Designing an antibody against a Halobacteriales restriction endonuclease

The target is a restriction endonuclease from Halobacteriales, or possibly one domain of it. The site is largely helical, with neighbouring loops, and the binder is an antibody Fv.

Target: MDVVGHADEHFVAVELEWRRADPVNNTAKLLYYVDEGELDDYDRISVFQVFTGYYDLASGGISSKREIAEFVGDVAADSFSQVSFSPVTFGLEPPKRGGEWPEEWEAVAEETVEKIVRRV

Starting design: VH: EVQLVESGGGLVQPGGSLRLSCAASGFNVRYIPMHWVRQAPGKGLEWVASILPLINYAYYADSVKGRFTISADTSKNTAYLQMNSLRAEDTAVYYCARSGDVFDDDLFNTIVYWGQGTLVTVSS VL: DIQMTQSPSSLSASVGDRVTITCRASQDIDDDLAWYQQKPGKAPKLLIYSASSLQSGVPSRFSGSRSGTDFTLTISSLQPEDFATYYCQQDHDFPSPITFGQGTKVEIK

Predicted complex (target, then binder):
């Protein structure tokens, strides 16, 4: 998990899915921890999966990697009543290694944080 | 230690059925992609099927769709390949394999561990 | 399906030679390529993952590289234990079909 926080009995995780070949891996790690009882002290576990423009198709829509990651999150939420998964779009594609972020990245990051905060 | 032990191979007539088993130890199959890969005598490697046991999601090579079923029984820590309507071209050594550890971010999709293989011969 | 075209299908080399094996993907697969070594009667063994990352326990004479859709396995100084068949394998867009190259047999000259 990339960023975590908690208040009272609510555990919140933010998972950054920038250029990962397999975003399902982060969901699998979370479910491992839940199954092992590591998060048993919490009544509510909210996971926000932040997908960059890397996962957007030129044809409109989302990549198969993002589709299966969302599906796995939905299955997890159905199987674990205390867990929710919420996809969140970060509206820029990350640069190739050694590249620079587009100029508007800070504004997009602030917008993304606002989406997460409103849903916590 | 990670171990994968295949069993259930043998001689079967065309049109017959066979079930392969892959007993796993040293890890929990629930969280790790599991695979079947075959190799016909003197030929290259051919992926057959994979499963994500966590969500029971399975996918197949076109050559086996509709005839083969991959499954996992997490209570027995075992993966299976049910092979129906077998053909001569299904004759191969069948390897059970798994991806890297769930905590190995770079290896989750990569086949890292292989069993010893079990021979399936489809012949009259 | 993504096709992996591996070349050459076989080669002969002497101990100490530099050996280069290539795979070409039919489309962009990013770095989602692995290399395996297989000796007769044995299961394959992972050498390289993510196009260029060396698997633990694999000798440093093995290396992988990428240029666009062309991927290369290099053995810098061939050893007697390196006579084997080598396969590339892509797993781009998992859980999509996995494909292997047809293999390259490295034989003693």
């Amino acid at each position: 998990m990339d960023v975590v926080g908690h208040a009272d009995e609510h555990f919140v995780a933010v998972e950054l899915e920038w250029r990962r070949a397999d975003p399902v891996n982060n969901t699998a790690k979370l479910l491992y921890y839940v199954d092992e009882g590591e998060l048993d002290d919490y009544d509510r576990i909210s996971v926000f999966q932040v997908f960059t423009g890397y996962y957007d198709l030129a044809s409109g829509g989302i990549s198969s990697k993002r589709e299966i990651a969302e599906f796995v999150g939905d299955v997890a939420a159905d199987s674990f009543s205390q867990v929710s998964f919420s996809p969140v779009t970060f509206g820029l594609e990350p640069p190739k290694r050694g590249g620079e972020w587009p100029e508007e990245w800070e504004a997009v990051a602030e917008e993304t944080v606002e989406k997460i905060v409103r849903r916590v | 230690e990670v171990q994968l032990v295949e069993s259930g191979g043998g001689l079967v007539q065309p049109g017959g059925s066979l079930r392969l088993s892959c007993a796993a130890s040293g890890f929990n199959v629930r969280y790790i992609p599991m695979h079947w890969v075959r190799q016909a005598p003197g030929k290259g490697l051919e992926w057959v099927a994979s499963i994500l046991p966590l969500i029971n999601y399975a996918y197949y090579a076109d050559s086996v769709k509709g005839r083969f079923t991959i499954s996992a029984d997490t209570s027995k820590n075992t993966a299976y390949l049910q092979m129906n309507s077998l053909r001569a071209e299904d004759t191969a050594v069948y390897y059970c394999a798994r991806s890297g550890d769930v905590f190995d971010d770079d290896l989750f999709n990569t086949i890292v561990y292989w069993g010893q293989g079990t021979l399936v011969t489809v012949s009259s | 399906d993504i096709q992996m075209t591996q070349s050459p299908s076989s080669l002969s080399a002497s101990v100490g030679d530099r050996v280069t094996i290539t795979c070409r993907a039919s489309q962009d697969i990013d770095d989602d390529l692995a290399w395996y070594q297989q000796k007769p009667g044995k299961a394959p063994k992972l050498l390289i993952y993510s196009a260029s990352s060396l698997q633990s326990g694999v000798p440093s004479r093995f290396s992988g590289s990428r240029s666009g859709t062309d991927f290369t396995l290099t053995i810098s100084s061939l050893q007697p234990e390196d006579f084997a068949t080598y396969y590339c394998q892509q797993d781009h867009d998992f859980p999509s079909p996995i494909t292997f190259g047809q293999g390259t047999k490295v034989e003693i000259k």

All structures and outcomes here are computed, and none has been tested in the laboratory. Numbering runs sequentially along each chain. Antibody residues are marked heavy or light, and unmarked residues belong to the target. Each round makes one or more swaps in the working design, the best so far, and is judged against it.

Round 1. What happens with I to T at heavy position 55, in CDR-H2? Prediction: the swap is expected to weaken binding. The isoleucine rests against F71, V72 and V75, whereas with threonine the complex cannot be modelled reliably. A smaller, polar side chain probably suits this hydrophobic patch poorly. The isoleucine stays.

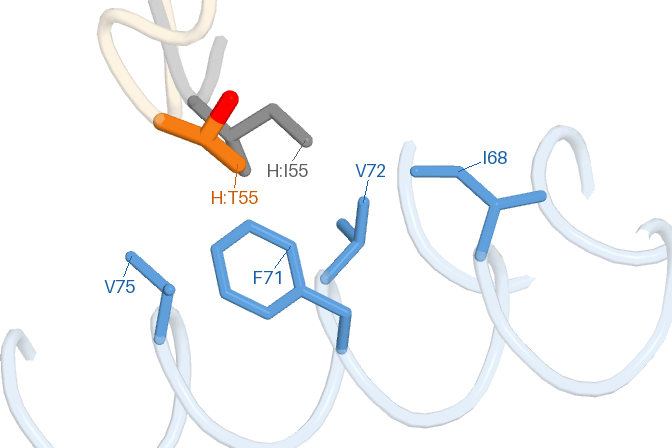
I to T at heavy 55 near I68, F71, V72 and V75, with the old side chain gray, the new one orange and target residues blue, as in all close-ups. Each close-up shows one of several predicted models, with close polar atoms joined by dashes; the description keeps to bonds found in a majority of the models.

Round 2. How does V to L at heavy position 102, in CDR-H3, fare? Prediction: the modelled interface improves, and the swap enters the working design. Leucine keeps valine's backbone hydrogen bond to N25 and its packing on A28 and K29, and also reaches Y32. That extra reach plausibly explains the gain. Elsewhere, heavy I55 picks up A76 while heavy Y57 leaves I68.

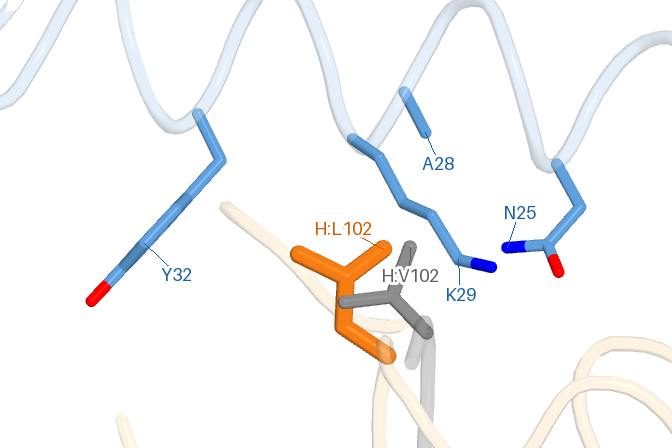
V to L at heavy 102, with N25, A28, K29 and Y32.

Round 3. What about Y to N at heavy position 31, in CDR-H1, together with F to Q at heavy position 108, in CDR-H3? Prediction: the pair is expected to be severely damaging and is discarded. The tyrosine packs on Y32 and D35 and hydrogen-bonds to D35, while the phenylalanine covers V24, N25 and A28. With both rings replaced by amides, no dependable binding arrangement emerges. Lost packing is a likely cause, but either swap could be responsible.

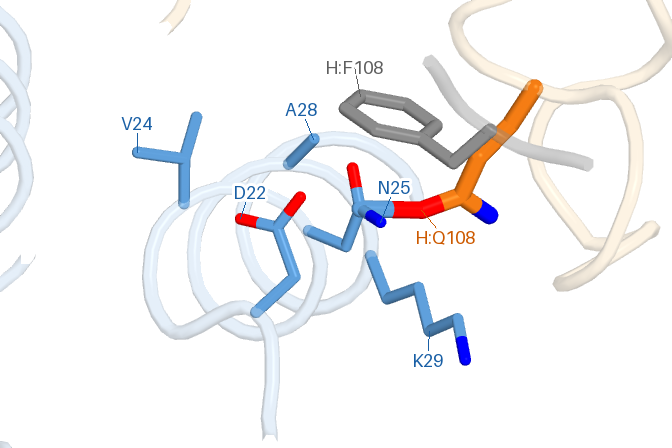
F to Q at heavy 108, with D22, V24, N25, A28 and K29.

Round 4. What follows from Y to R at heavy position 31 plus D to E at light position 93, in CDR-L3? Prediction: the design is far inferior by the score, so neither swap is kept. Before, heavy Y31 engages Y32 and D35, and light D93 hydrogen-bonds to S64. Afterwards, the antibody's placement is too uncertain to read contacts from. Arginine could in principle pair with D35, but nothing here shows that it does.

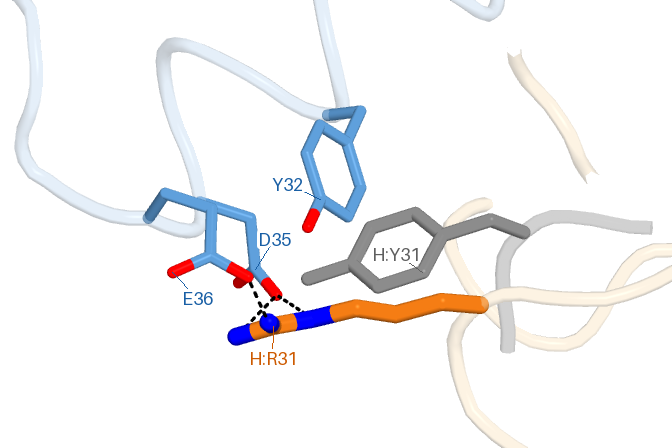
Y to R at heavy 31, with Y32, D35 and E36.

Round 5. What does H to Y at light position 92, in CDR-L3, do? Prediction: it is expected to strengthen binding and is carried forward. Histidine only grazes K65, whereas tyrosine packs against it, perhaps because the larger ring offers more surface to the lysine's hydrocarbon stem. Nearby, contact with I68 passes from light P95 to light D93.

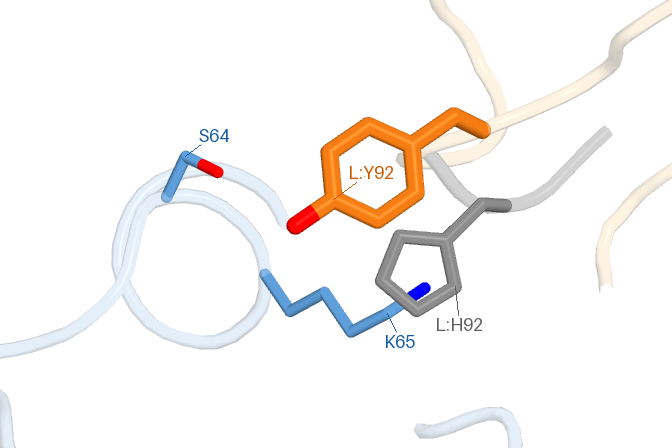
H to Y at light 92, with S64 and K65.

Round 6. How does the complex respond to F to L at heavy position 103, in CDR-H3? Prediction: the modelled interface deteriorates sharply. Phenylalanine lies against K29, Y32 and Y33, but leucine holds only K29. Heavy L102 also loses its backbone bond to N25, and new bonds from heavy D105 to N25 and light Y92 to K65 do not compensate. The target's tyrosines seem to need a broad aromatic partner, and the phenylalanine remains.

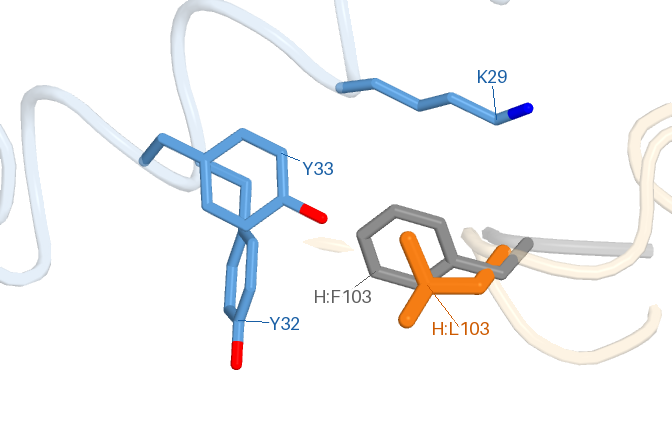
F to L at heavy 103, with K29, Y32 and Y33.

Round 7. What comes of Y to D at heavy position 31 combined with D to V at light position 93? Prediction: the combination is expected to impair binding and is dropped. Heavy D31 still touches Y32 but lacks the tyrosine's hydrogen bonds to D35 and E36, acidic residues that may repel it. Light V93 retains I68 but gives up the aspartate's hydrogen bond to S64 and salt bridge with K65. The cost cannot be divided between the swaps.

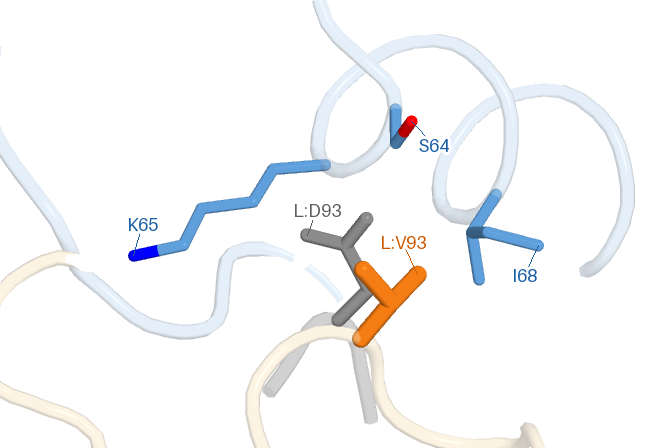
D to V at light 93, with S64, K65 and I68.

Round 8. And D to I at light position 93, on its own? Prediction: the swap is expected to be tolerated, with no clear gain, so the working design is unchanged. Isoleucine simply packs on K65, giving up the salt bridge and the contacts with S64 and I68. The aspartate's polar bonds apparently bring little net benefit, as can happen where water competes for them.

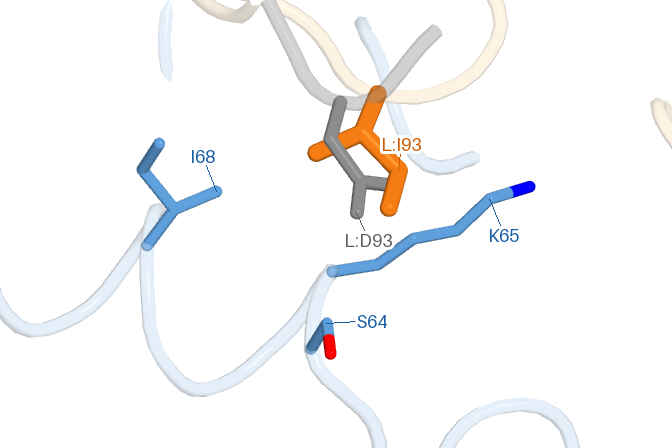
D to I at light 93, with S64, K65 and I68.

Round 9. Where does D to A at light position 93 lead? Prediction: this design is superior by the score and becomes the working design. Like isoleucine, alanine sheds the aspartate's polar bonds and touches only K65. The contacts alone do not explain why it does better, though a small side chain may fit more comfortably here.

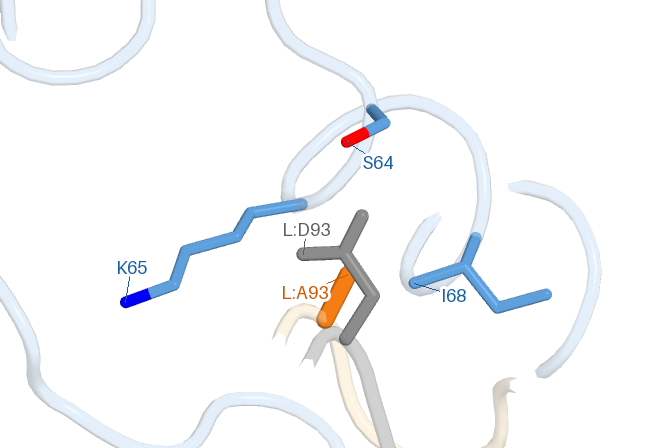
D to A at light 93, with S64, K65 and I68.

Round 10. What is the effect of L to F at heavy position 54, in CDR-H2, alongside N to R at heavy position 109, in CDR-H3? Prediction: together they are expected to weaken binding, and both are set aside. Leucine touches A28, L31 and F80, while phenylalanine keeps only A28. Arginine turns a hydrogen bond with D22 into a salt bridge. Light A93 also loses K65, and light P95 loses V72. The ring may fit poorly, but neither swap is tested alone.

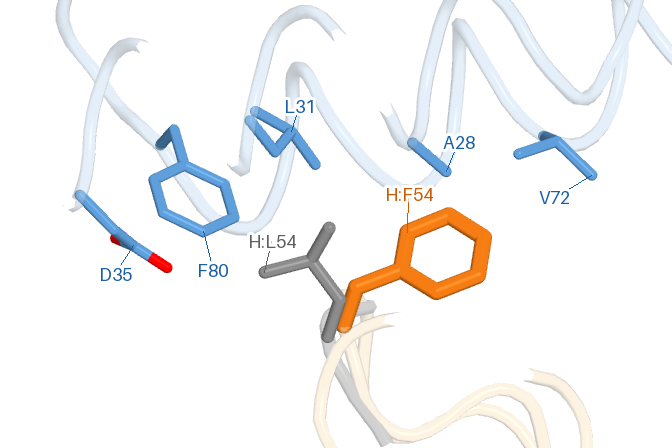
L to F at heavy 54, with A28, L31, D35, V72 and F80.

Round 11. How about L to I at heavy position 54 with P to G at light position 95, in CDR-L3? Prediction: the pair is expected to be advantageous, and both swaps are adopted. Isoleucine keeps L31 and F80 but releases A28. Glycine gives up proline's packing on I68 and V72, just brushing I68. Meanwhile, heavy Y57 gains V72 and V75 and heavy D105 gains A21, although the salt bridges of light D30 with K65 and light D31 with R20 disappear. The loops may settle into a better fit, for which neither swap can take sole credit.

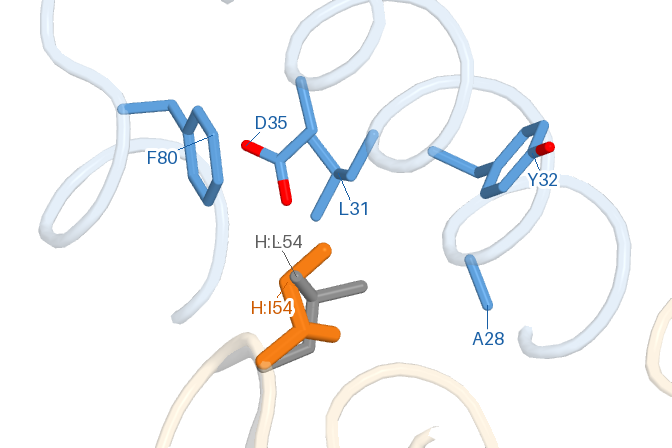
L to I at heavy 54, with A28, L31, Y32, D35 and F80.

Round 12. What happens with D to F at heavy position 106, in CDR-H3? Prediction: the modelled interface holds about level, and the aspartate stays. A salt bridge with R20 gives way to packing against the same residue, and heavy D105 loses A21. Arginine can partner either an acid or an aromatic ring, which may make this an even trade.

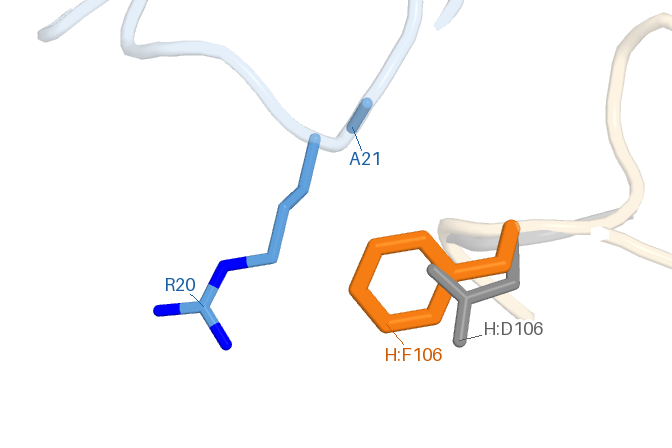
D to F at heavy 106, with R20 and A21.

Round 13. How does A to L at light position 93 turn out? Prediction: it is expected to impair binding, so alanine is retained. Leucine touches S64 and I68 as well as K65, yet heavy Y57 loses V75 and heavy N109 loses its hydrogen bond to D22. The added bulk may nudge the antibody away from contacts elsewhere, consistent with alanine also outperforming isoleucine.

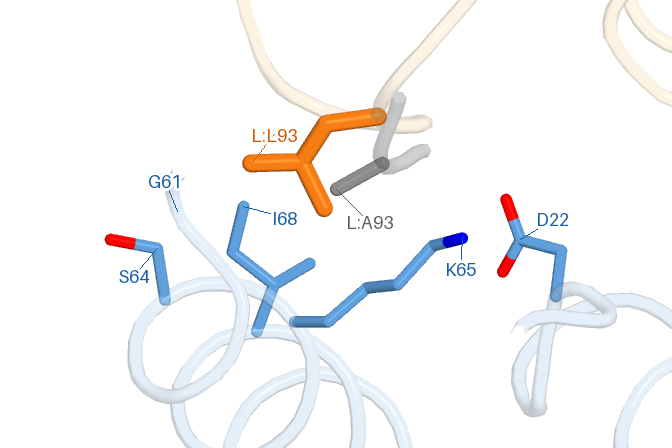
A to L at light 93, with D22, G61, S64, K65 and I68.

Round 14. What does S to R at light position 96, in CDR-L3, bring? Prediction: the design is neither superior nor inferior by the score, and serine remains. Serine hardly reaches I68, whereas arginine packs on it and hydrogen-bonds to S64. Heavy N109 also gains packing on D22. The cost of immobilizing a long, flexible side chain may cancel these additions.

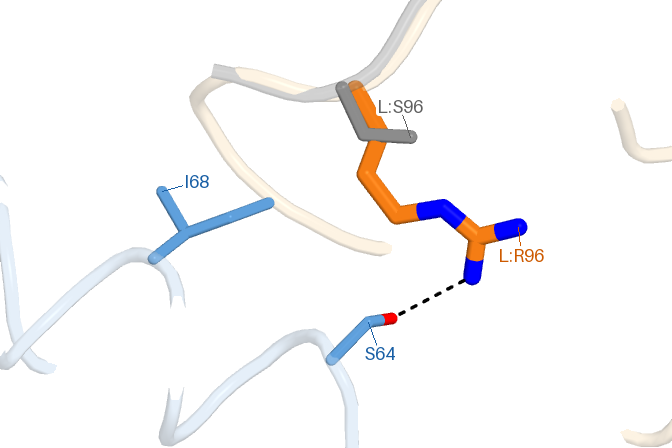
S to R at light 96, with S64 and I68.

Round 15. What about S to T at light position 53, in CDR-L2? Prediction: computed binding is essentially unchanged, and the swap is not kept. Neither residue makes lasting contact with the target, so the extra methyl group presumably has nothing to act on.

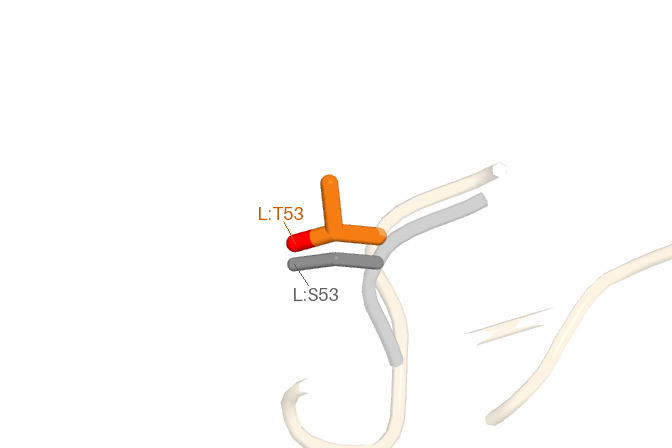
S to T at light 53, with no target residue close enough to draw.

Round 16. What results from Y to H at heavy position 31? Prediction: the swap is expected to be tolerated but brings no advantage, so tyrosine stays. Histidine preserves the packing on Y32 and the hydrogen bond to D35. Packing on D35 passes to heavy R30, and light D30 stops packing on Y54. A ring that can donate a hydrogen bond seems sufficient here.

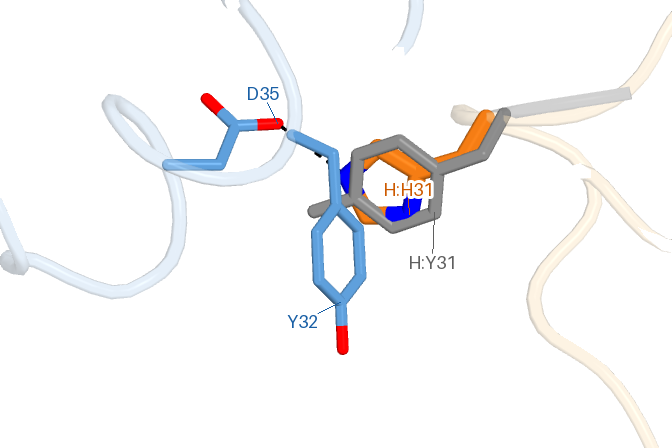
Y to H at heavy 31, with Y32 and D35.

The best design overall comes from round 11 and carries heavy I54 and L102 with light Y92, A93 and G95. It is far superior to the start by the score, although its modelled interface is only moderately certain.

Final design: VH: EVQLVESGGGLVQPGGSLRLSCAASGFNVRYIPMHWVRQAPGKGLEWVASILPIINYAYYADSVKGRFTISADTSKNTAYLQMNSLRAEDTAVYYCARSGDLFDDDLFNTIVYWGQGTLVTVSS VL: DIQMTQSPSSLSASVGDRVTITCRASQDIDDDLAWYQQKPGKAPKLLIYSASSLQSGVPSRFSGSRSGTDFTLTISSLQPEDFATYYCQQDYAFGSPITFGQGTKVEIK

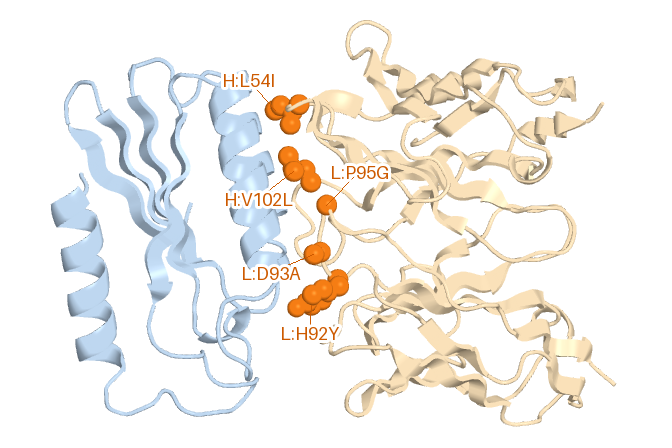
The whole final complex, with the target pale blue, the binder pale orange and side chains that differ from the start as orange spheres.

What does this target want from a binder? The predictions favor hydrophobic coverage of its helices: an aromatic ring at heavy 103 against K29, Y32 and Y33, leucine beside it at heavy 102, and a nonpolar side chain at heavy 55 near V75. Heavy I54, Y57 and F108 extend that coverage in the model, though their individual contributions are not isolated. Heavy 31 suits a ring that can hydrogen-bond to D35. Around K65, the predictions favor tyrosine at light 92 and a small residue at light 93, with glycine at light 95 supported only in company with heavy I54.

Salt bridges surround this packing, joining heavy R30 to D35, heavy D105 to K29, heavy D106 to R20 and light D32 to K65, although the one at heavy 106 appears replaceable. The predictions argue against threonine at heavy 55, losing the ring at heavy 103, bulk at light 93, and assuming that an added contact means a better design.